Scientist: How does a binder grip a surface where lysines and arginines surround exposed hydrophobic side chains? Burying the greasy parts risks stripping water from the charges beside them.

Colleague: That is the problem at this mostly helical site on large ribosomal subunit protein uL13 from Ralstonia pickettii. The structures and binding effects we discuss, however plausible, are computed and not measured.

Scientist: The target sequence is: MKTFSAKPHEVKRDWYVIDATDKVLGRVASEVAHRLRGKHKPEFTPHVDTGDFIIVINAAKLRVTGAKTTDKKYYRHSGYPGGIYETTFGKMQQRFPGRALEKAVKGMLPKGPLGYAMIKKLKVYAEGSHPHEAQQPKALEI

The starting minibinder, 64 residues long, is: DKEIIREIREDLEVIAFLIRDIRDTIRDLEKGWMDEEDAIEEIEEYIEMIRDFIREVRRLIRKL

This is the structural model for those sequences.
Amino acid sequence: MKTFSAKPHEVKRDWYVIDATDKVLGRVASEVAHRLRGKHKPEFTPHVDTGDFIIVINAAKLRVTGAKTTDKKYYRHSGYPGGIYETTFGKMQQRFPGRALEKAVKGMLPKGPLGYAMIKKLKVYAEGSHPHEAQQPKALEI
Amino acid sequence: DKEIIREIREDLEVIAFLIRDIRDTIRDLEKGWMDEEDAIEEIEEYIEMIRDFIREVRRLIRKL
């Protein structure tokens, strides 16, 4: 019996838009990574990028720190001393809105060519507009 | 002055973090995980951020 395996050019990909206003960076990054990997899809396979395109708007309005216990535990597992990782992303978010989110998501994706393909489907915008209207993106509540 | 020194130290840690990112990008390029155009673009972005944090550190030093 032949196991189902999606071919990259045959995968149908949806577009979603997330409004990052007042959302916690780590929570947004986790949801984005989940969607980019495509694990929620029935055709998911570990070797094929089956994920969707994710647009994040208002990335300048992200909060780097959030619920006391959850986000800090996540950042501490990055290999940096406790608060320095959170401070680093905070400084990046302050001066380069959205770049901290991109880096957080990239850290949650597979290493290698597949991960690089996945991160390319993430489109982050500091402000509230994006140029992807033709793709008819669906609002994603998180 | 203690707050200014702390800000400087934090900015330097960001710079160190970004330099590590450049090294990781170069390693990934050598492994064939990304093409040259993508790696150049990513490294240029890290360099832009580093330059900005260096300017911020210089601004803070003038306040001491």
């Amino acid at each position: 019996m032949k196991t189902f395996s999606a071919k990259p050019h045959e995968v149908k990909r949806d577009w979603y838009v997330i409004d990052a206003t007042d959302k916690v960076l780590g929570r947004v990054a986790s949801e984005v990574a989940h969607r980019l990997r495509g694990k929620h899809k029935p055709e998911f396979t570990p070797h094929v990028d089956t994920g969707d395109f994710i647009i994040v708007i208002n990335a300048a309005k992200l909060r780097v720190t959030g619920a006391k216990t959850t986000d800090k535990k996540y950042y501490r597992h990055s290999g940096y001393p406790g608060g320095i990782y959170e401070t680093t992303f905070g400084k990046m978010q302050q001066r380069f809105p959205g770049r901290a989110l991109e880096k957080a998501v990239k850290g949650m994706l597979p290493k290698g060519p597949l991960g690089y393909a996945m991160i390319k489907k993430l489109k982050v915008y500091a402000e509230g507009s994006h140029p992807h209207e033709a793709q008819q993106p669906k609002a994603l509540e998180i | 002055d203690k707050e200014i020194i702390r800000e400087i130290r934090e900015d330097l840690e960001v710079i160190a973090f970004l330099i590590r990112d450049i090294r990781d990008t170069i390693r990934d390029l050598e492994k064939g995980w990304m093409d040259e155009e993508d790696a150049i673009e990513e490294i240029e972005e890290y360099i832009e951020m580093i330059r900005d944090f260096i300017r911020e550190v210089r601004r803070l030093i003038r306040k001491l």

The first candidate changes binder Val14 to Thr, Asp21 to Trp and Phe53 to Tyr. On the target, Val14 touches Thr88 and Lys91, Asp21 pairs with Lys103, and Phe53 lies against Lys91, Arg95 and Phe96. How would these mutations change the interaction?

Colleague: They are predicted to weaken it. Thr14 keeps only target Thr88, Trp21 meets Phe89, Met92 and Lys103, and Tyr53 adds hydrogen bonds to the target backbone. Losing the salt bridge may outweigh those gains, though no mutation is isolated.

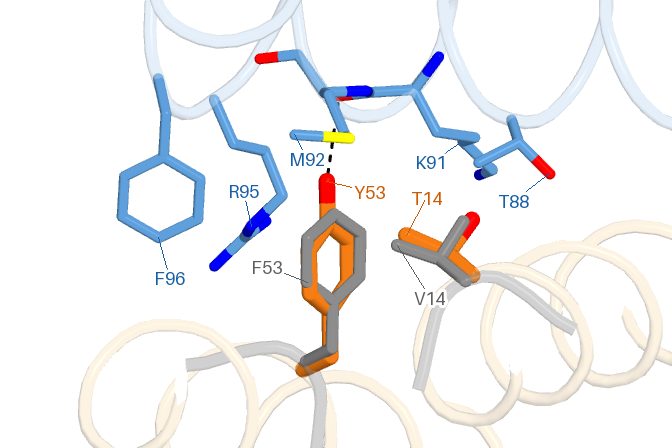
Phe53 to Tyr and Val14 to Thr near target Thr88, Lys91 and Phe96, with old side chains gray, new ones orange and target residues blue. These views use one predicted model apiece and draw its polar contacts as dashes; the discussion ignores those that don't recur across predictions.

Scientist: Back on the starting binder, take Asp28 to Leu, Trp33 to Leu and Phe53 to Ser. Asp28 hydrogen-bonds to target Tyr116, and Trp33, in the binder's loop, covers target Lys111, Gly112, Pro113 and Tyr116. Plainly, does this help or harm binding?

Colleague: It harms predicted binding greatly. Leu33 retains only target Pro113, while Leu28 and Ser53 hardly reach the target. Removing large rings probably loosens both ends of the interface.

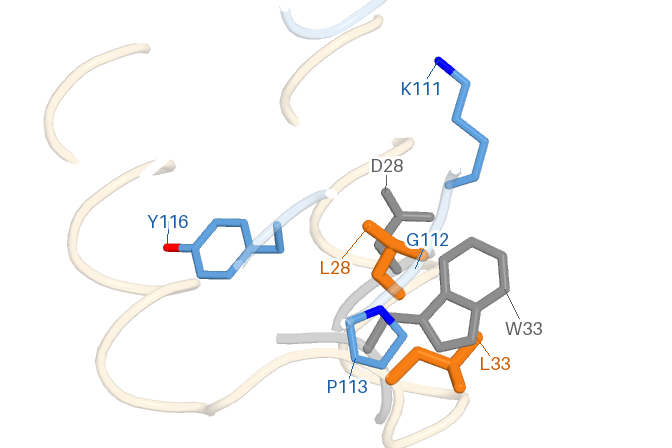
Trp33 to Leu and Asp28 to Leu beside target Lys111, Gly112, Pro113 and Tyr116.

Scientist: Next are binder Glu13 to Asp, Tyr46 to Asp and Asp52 to Trp. On the target, Glu13 touches Ile84, Tyr46 grazes Arg99, Lys103 and Lys106, and Asp52 pairs with Arg95 while touching Phe96. How well does it bind afterwards?

Colleague: Better than before, by prediction, so this becomes the best design so far. Asp46 forms a salt bridge with target Lys103, Trp52 rests on Arg95 and Phe96, and Asp13 makes little contact. The new charge pair and the broad ring could both contribute.

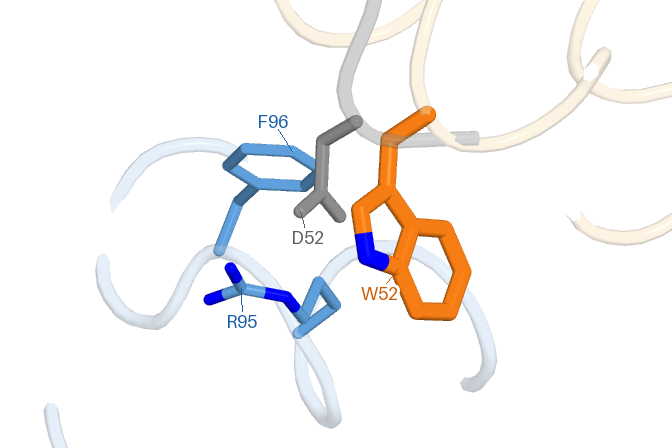
Asp52 to Trp beside target Arg95 and Phe96.

Scientist: In that design, Phe53 on the binder's second helix contacts target Lys91 and Phe96. What does Phe53 to Met alone do to affinity?

Colleague: It lowers the predicted affinity. Met53 touches target Met92 instead, and the binder shifts. A flexible chain may hold this spot less firmly than the ring.

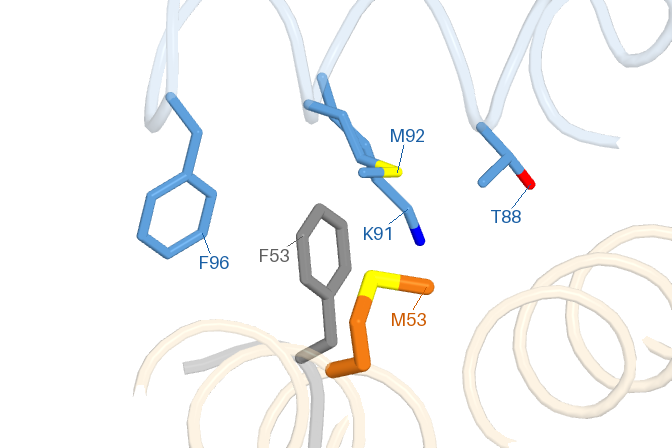
Phe53 to Met among target Thr88, Lys91, Met92 and Phe96.

Scientist: Summarise the consequence of binder Thr25 to Gln with Glu48 to Leu. Thr25 skims target Lys106, and Glu48 leans on target Phe96.

Colleague: Probably reduced binding, in the prediction. Both new side chains keep much the same contacts. Binder Asp21 loses a salt bridge to target Lys106, but contacts are gained elsewhere, so the cause is unclear.

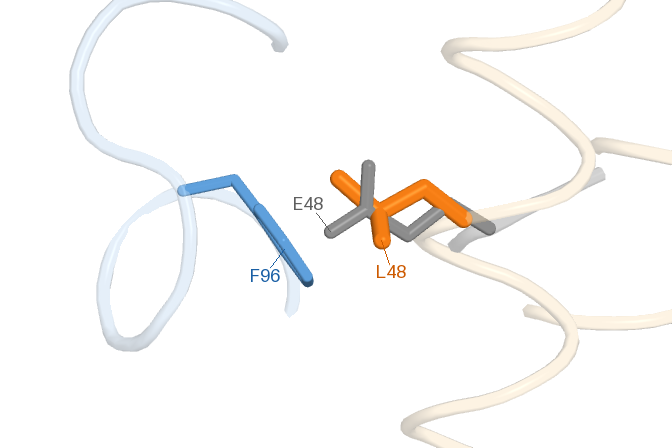
Glu48 to Leu beside target Phe96.

Scientist: Binder Asp11 and Asp46 form salt bridges with target Lys91 and Lys103, respectively. How would Asp11 to Gly with Asp46 to Gln change the interaction?

Colleague: It would be expected to weaken. Gly11 has no stable contact, and Gln46 only brushes target Lys103. The lost charge pairs are a likely cause, and glycine may also destabilise the first helix.

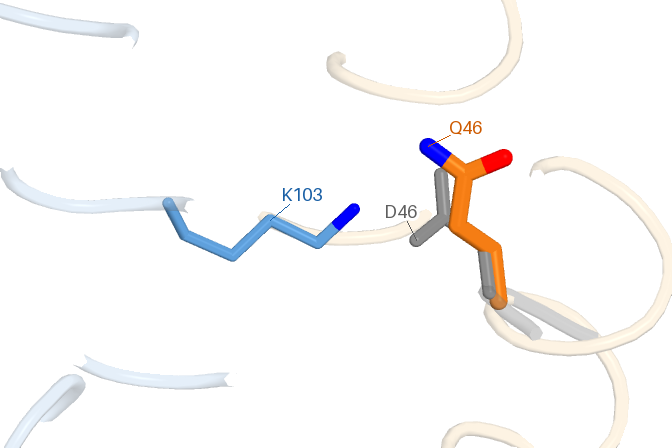
Asp46 to Gln beside target Lys103.

Scientist: Glu42, on the binder's second helix, pairs with target Lys103 and Lys106. Does Glu42 to Tyr help or harm?

Colleague: It harms modelled binding. Tyr42 settles against target Tyr116, but that aromatic contact apparently cannot replace an acid between the lysines.

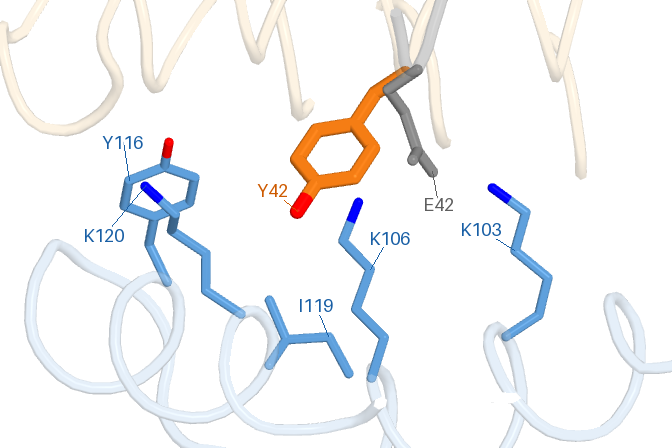
Glu42 to Tyr with target Lys103, Lys106, Tyr116 and Lys120.

Scientist: Met34 in the binder's loop rests on target Tyr116. After Met34 to Tyr, how well does it bind?

Colleague: Less well, the prediction says. Tyr34 still touches target Tyr116, so the local contacts don't explain it. Farther away, binder Glu10 loses its salt bridge to target Lys91.

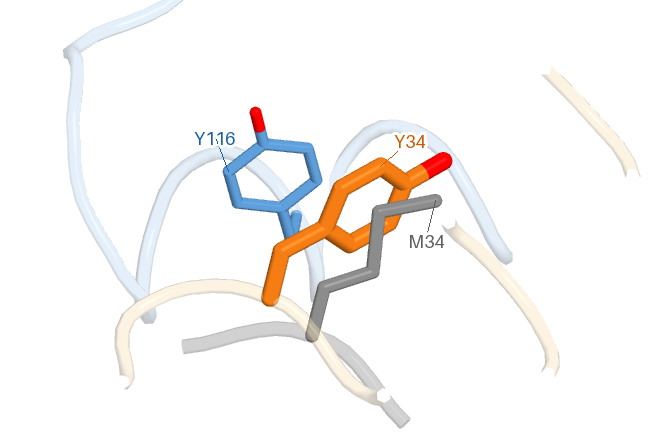
Met34 to Tyr beside target Tyr116.

Scientist: Binder Leu18 touches target Met92, while Asp35 in the binder's loop grazes target Tyr116 and Lys120. What do Leu18 to Trp and Asp35 to Leu do to affinity?

Colleague: Nothing meaningful; computed affinity holds steady, and neither is kept. The binder repositions, with Trp18 against target Arg99 and Lys103 and Leu35 still peripheral. One patch of contact seems to be traded for another.

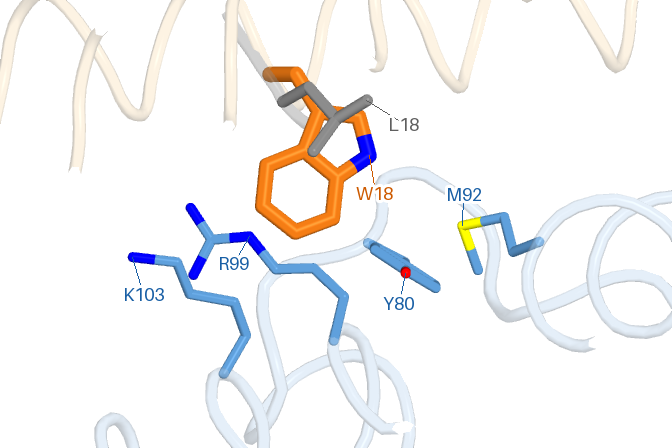
Leu18 to Trp among target Tyr80, Met92, Arg99 and Lys103.

Scientist: Sum up binder Asp46 to Glu, which lengthens the acid paired with target Lys103.

Colleague: Predicted binding is probably reduced. Glu46 keeps that salt bridge, but binder Glu42 loses its own to target Lys106. The extra methylene may disturb neighbouring charge pairs, suggesting that reach matters as well as charge.

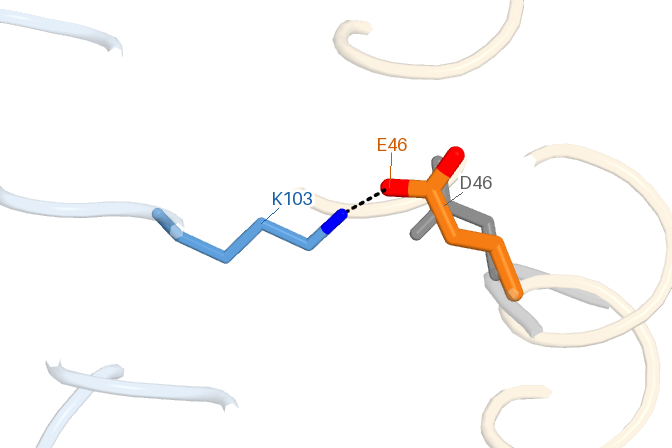
Asp46 to Glu beside target Lys103.

Scientist: Phe17, on the binder's first helix, nestles among target Tyr85, Thr88, Phe89, Met92 and Lys103. How would Phe17 to Ile change the interaction?

Colleague: It would weaken it, as modelled. Ile17 loses all those neighbours and touches only target Gly79. The shorter, branched side chain presumably cannot fill the ring's space, hydrophobic though it is.

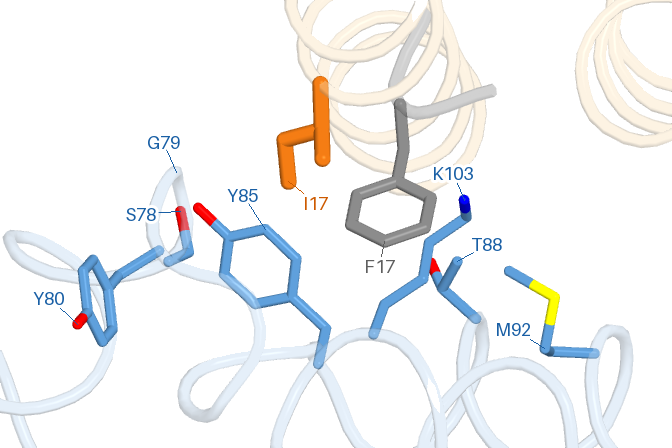
Phe17 to Ile with target Gly79, Tyr85, Thr88, Met92 and Lys103.

Scientist: Return to binder Met34, lying on target Tyr116. Tell me plainly whether Met34 to Ile helps or harms.

Colleague: It helps predicted binding slightly and joins the best design so far. Ile34 still touches target Tyr116, the binder shifts, and its Asp28 regains a hydrogen bond to that tyrosine. That bond also returns with Tyr34, so it cannot be the whole explanation. A compact side chain may simply suit this loop.

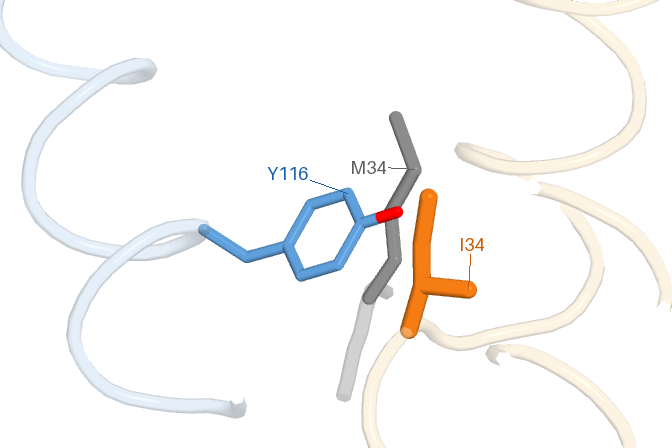
Met34 to Ile beside target Tyr116.

Scientist: Binder Glu7 now pairs with target Lys91, and binder Asp13 hydrogen-bonds to target Tyr85. After Glu7 to Asp and Asp13 to Asn, how well does it bind?

Colleague: About as well as before, by prediction, so neither carries forward. Asp7 scarcely reaches target Lys91, and Asn13 moves to Ile84. As the binder resettles, its Glu10 takes over the Lys91 salt bridge, which may compensate.

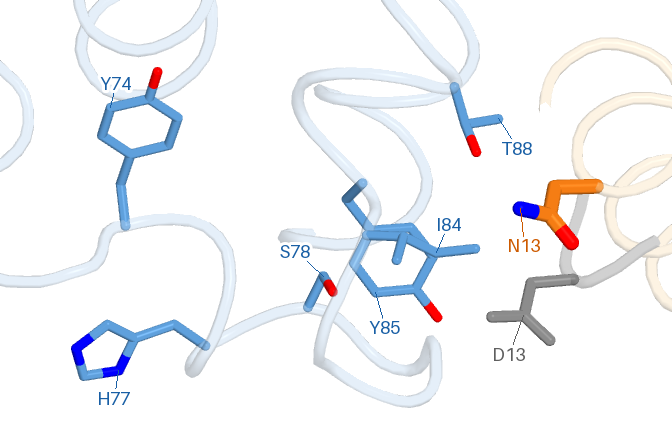
Asp13 to Asn near target Ile84, Tyr85 and Thr88.

Scientist: Consider binder Glu10 to Phe, Phe53 to Trp and Glu56 to Tyr. On the target, Glu10 touches Tyr85 and hydrogen-bonds to Thr87, Phe53 contacts Thr88, Lys91 and Met92, and Glu56 pairs with Lys91. What happens to affinity?

Colleague: Predicted affinity falls sharply. Phe10 spreads over target Gly83, Ile84, Tyr85 and Thr88, Trp53 keeps Thr88 and Met92, and Tyr56 touches Lys91. The binder moves, and its positions 7, 11 and 56 all lose salt bridges to that lysine. The added rings probably cannot repay this loss.

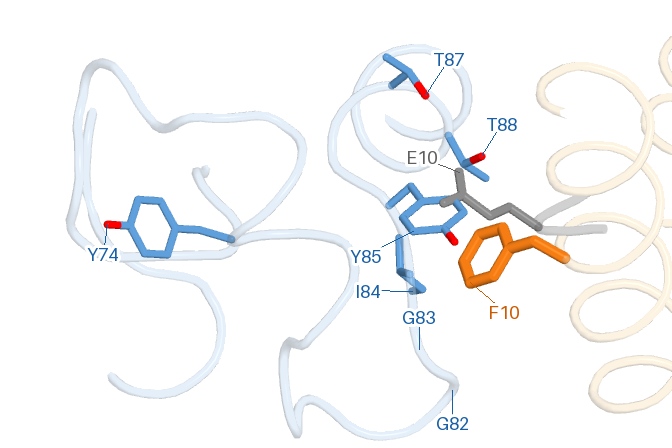
Glu10 to Phe near target Gly83, Ile84, Tyr85, Thr87 and Thr88.

Scientist: From the same contacts, take binder Glu10 to Ser and Phe53 to Leu, plus Glu45 to Asp. Glu45 pairs with target Arg99 but sits near target Glu102. What is the consequence, in brief?

Colleague: Essentially unaltered binding is predicted, and nothing is kept. Ser10 touches target Tyr85 and hydrogen-bonds to Thr88, Leu53 touches Met92, and Asp45 nearly loses Arg99. New hydrogen bonds from binder Asp11 to target Thr88 may offset the losses.

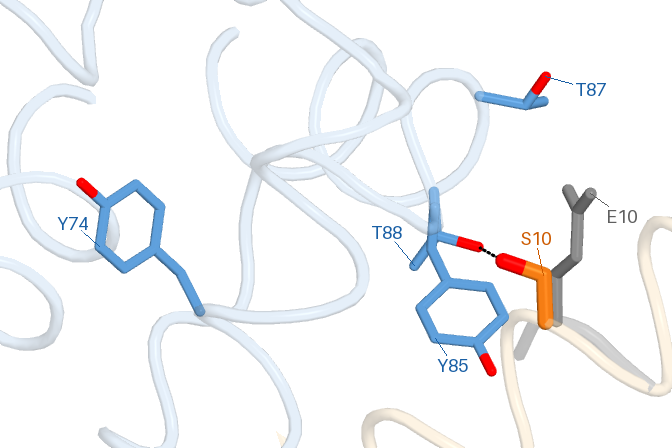
Glu10 to Ser near target Tyr74, Tyr85, Thr87 and Thr88.

Scientist: How would binder Glu45 to Arg with Met49 to Glu change the interaction? Glu45 again lies by target Arg99 and Glu102, and Met49 contacts target Met92, Phe96 and Arg99.

Colleague: It is predicted to strengthen slightly, making this the best design so far. The binder shifts, and Arg45 pairs with target Glu102, though close to the positive Arg99. Glu49 pairs with that arginine and still touches Phe96. The mutations may cooperate by giving each target charge a partner.

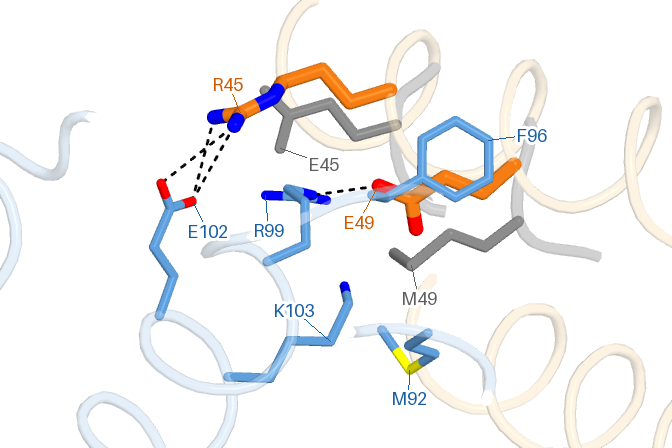
Met49 to Glu and Glu45 to Arg with target Phe96, Arg99 and Glu102.

Scientist: Do binder Glu7 to Asp, Asp21 to Glu and Asp28 to His help or harm? On the target, Glu7 now only grazes Lys91, Asp21 pairs with Lys103, and Asp28 hydrogen-bonds to Tyr116.

Colleague: Neither, really, in the prediction, so they are dropped. Glu21 keeps the salt bridge, His28 keeps the hydrogen bond and packing, and Asp7 stays marginal. Preserving those interactions probably explains the tolerance.

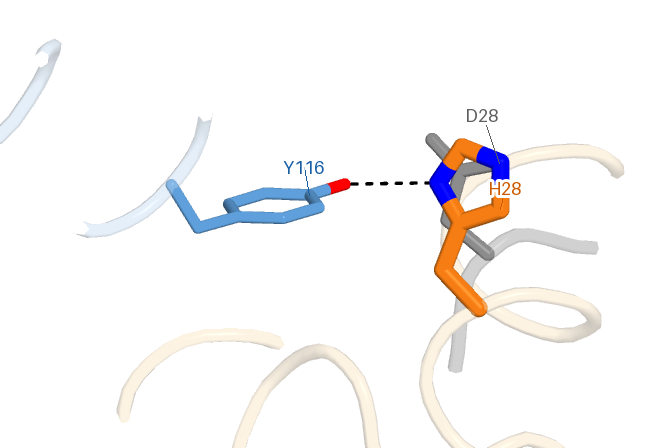
Asp28 to His beside target Tyr116.

Scientist: Take binder Val14 to Ile, Asp21 to Glu and Glu49 to Met. On the target, Val14 touches Thr88 and Lys91, Asp21 pairs with Lys103, and Glu49 pairs with Arg99 beside Phe96. How well does this candidate bind?

Colleague: It is expected to bind about as well as before, and is not adopted. Ile14 and Glu21 keep the same partners. Met49 gives up the salt bridge but recovers target Met92, perhaps an even exchange.

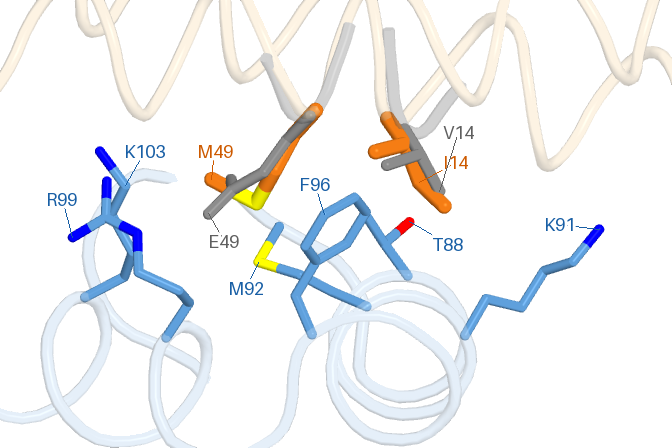
Glu49 to Met and Val14 to Ile with target Thr88, Lys91, Met92, Phe96 and Arg99.

Scientist: Which design is best overall?

Colleague: The one carrying Glu13 to Asp, Met34 to Ile, Glu45 to Arg, Tyr46 to Asp, Met49 to Glu and Asp52 to Trp. It is predicted to bind far better than the start, with a confidently modelled interface.

Its sequence is: DKEIIREIREDLDVIAFLIRDIRDTIRDLEKGWIDEEDAIEEIERDIEEIRWFIREVRRLIRKL

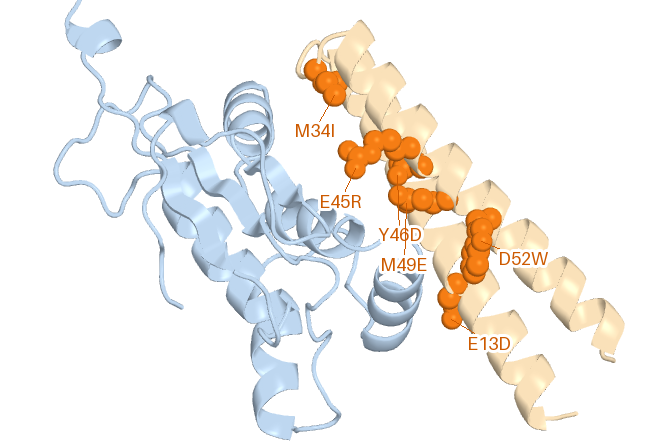
The whole final complex, with the target pale blue, the binder pale orange and side chains that differ from the start as orange spheres.

Scientist: So what does this target want from a binder?

Colleague: The predictions favor well-fitted rings bordered by acids. Binder Phe17 sits against target Thr88, Phe89 and Met92, and binder Trp52 and Phe53 meet target Phe96. Both binder phenylalanines are supported by single mutations, although Leu53 is tolerated in one combination. In the binder's loop, the favored pair is Trp33 across target Lys111 to Pro113 and a compact Ile34 on target Tyr116.

Around these, binder Glu10 and Asp11 pair with target Lys91, and binder Asp38 with target Lys120. Binder Asp21, Glu42 and Asp46 gather around target Lys103, with the shorter acid probably preferable at 46. Binder Arg45 and Glu49 together match target Glu102 and Arg99, though Met also appears acceptable at 49.

The predictions argue against replacing those acids with aromatic or other neutral side chains where that costs the target's lysines their partners, against shrinking the main rings together, and against tyrosine at binder position 34. They favor added bulk where it covers hydrophobic surface while the surrounding charge network stays largely intact.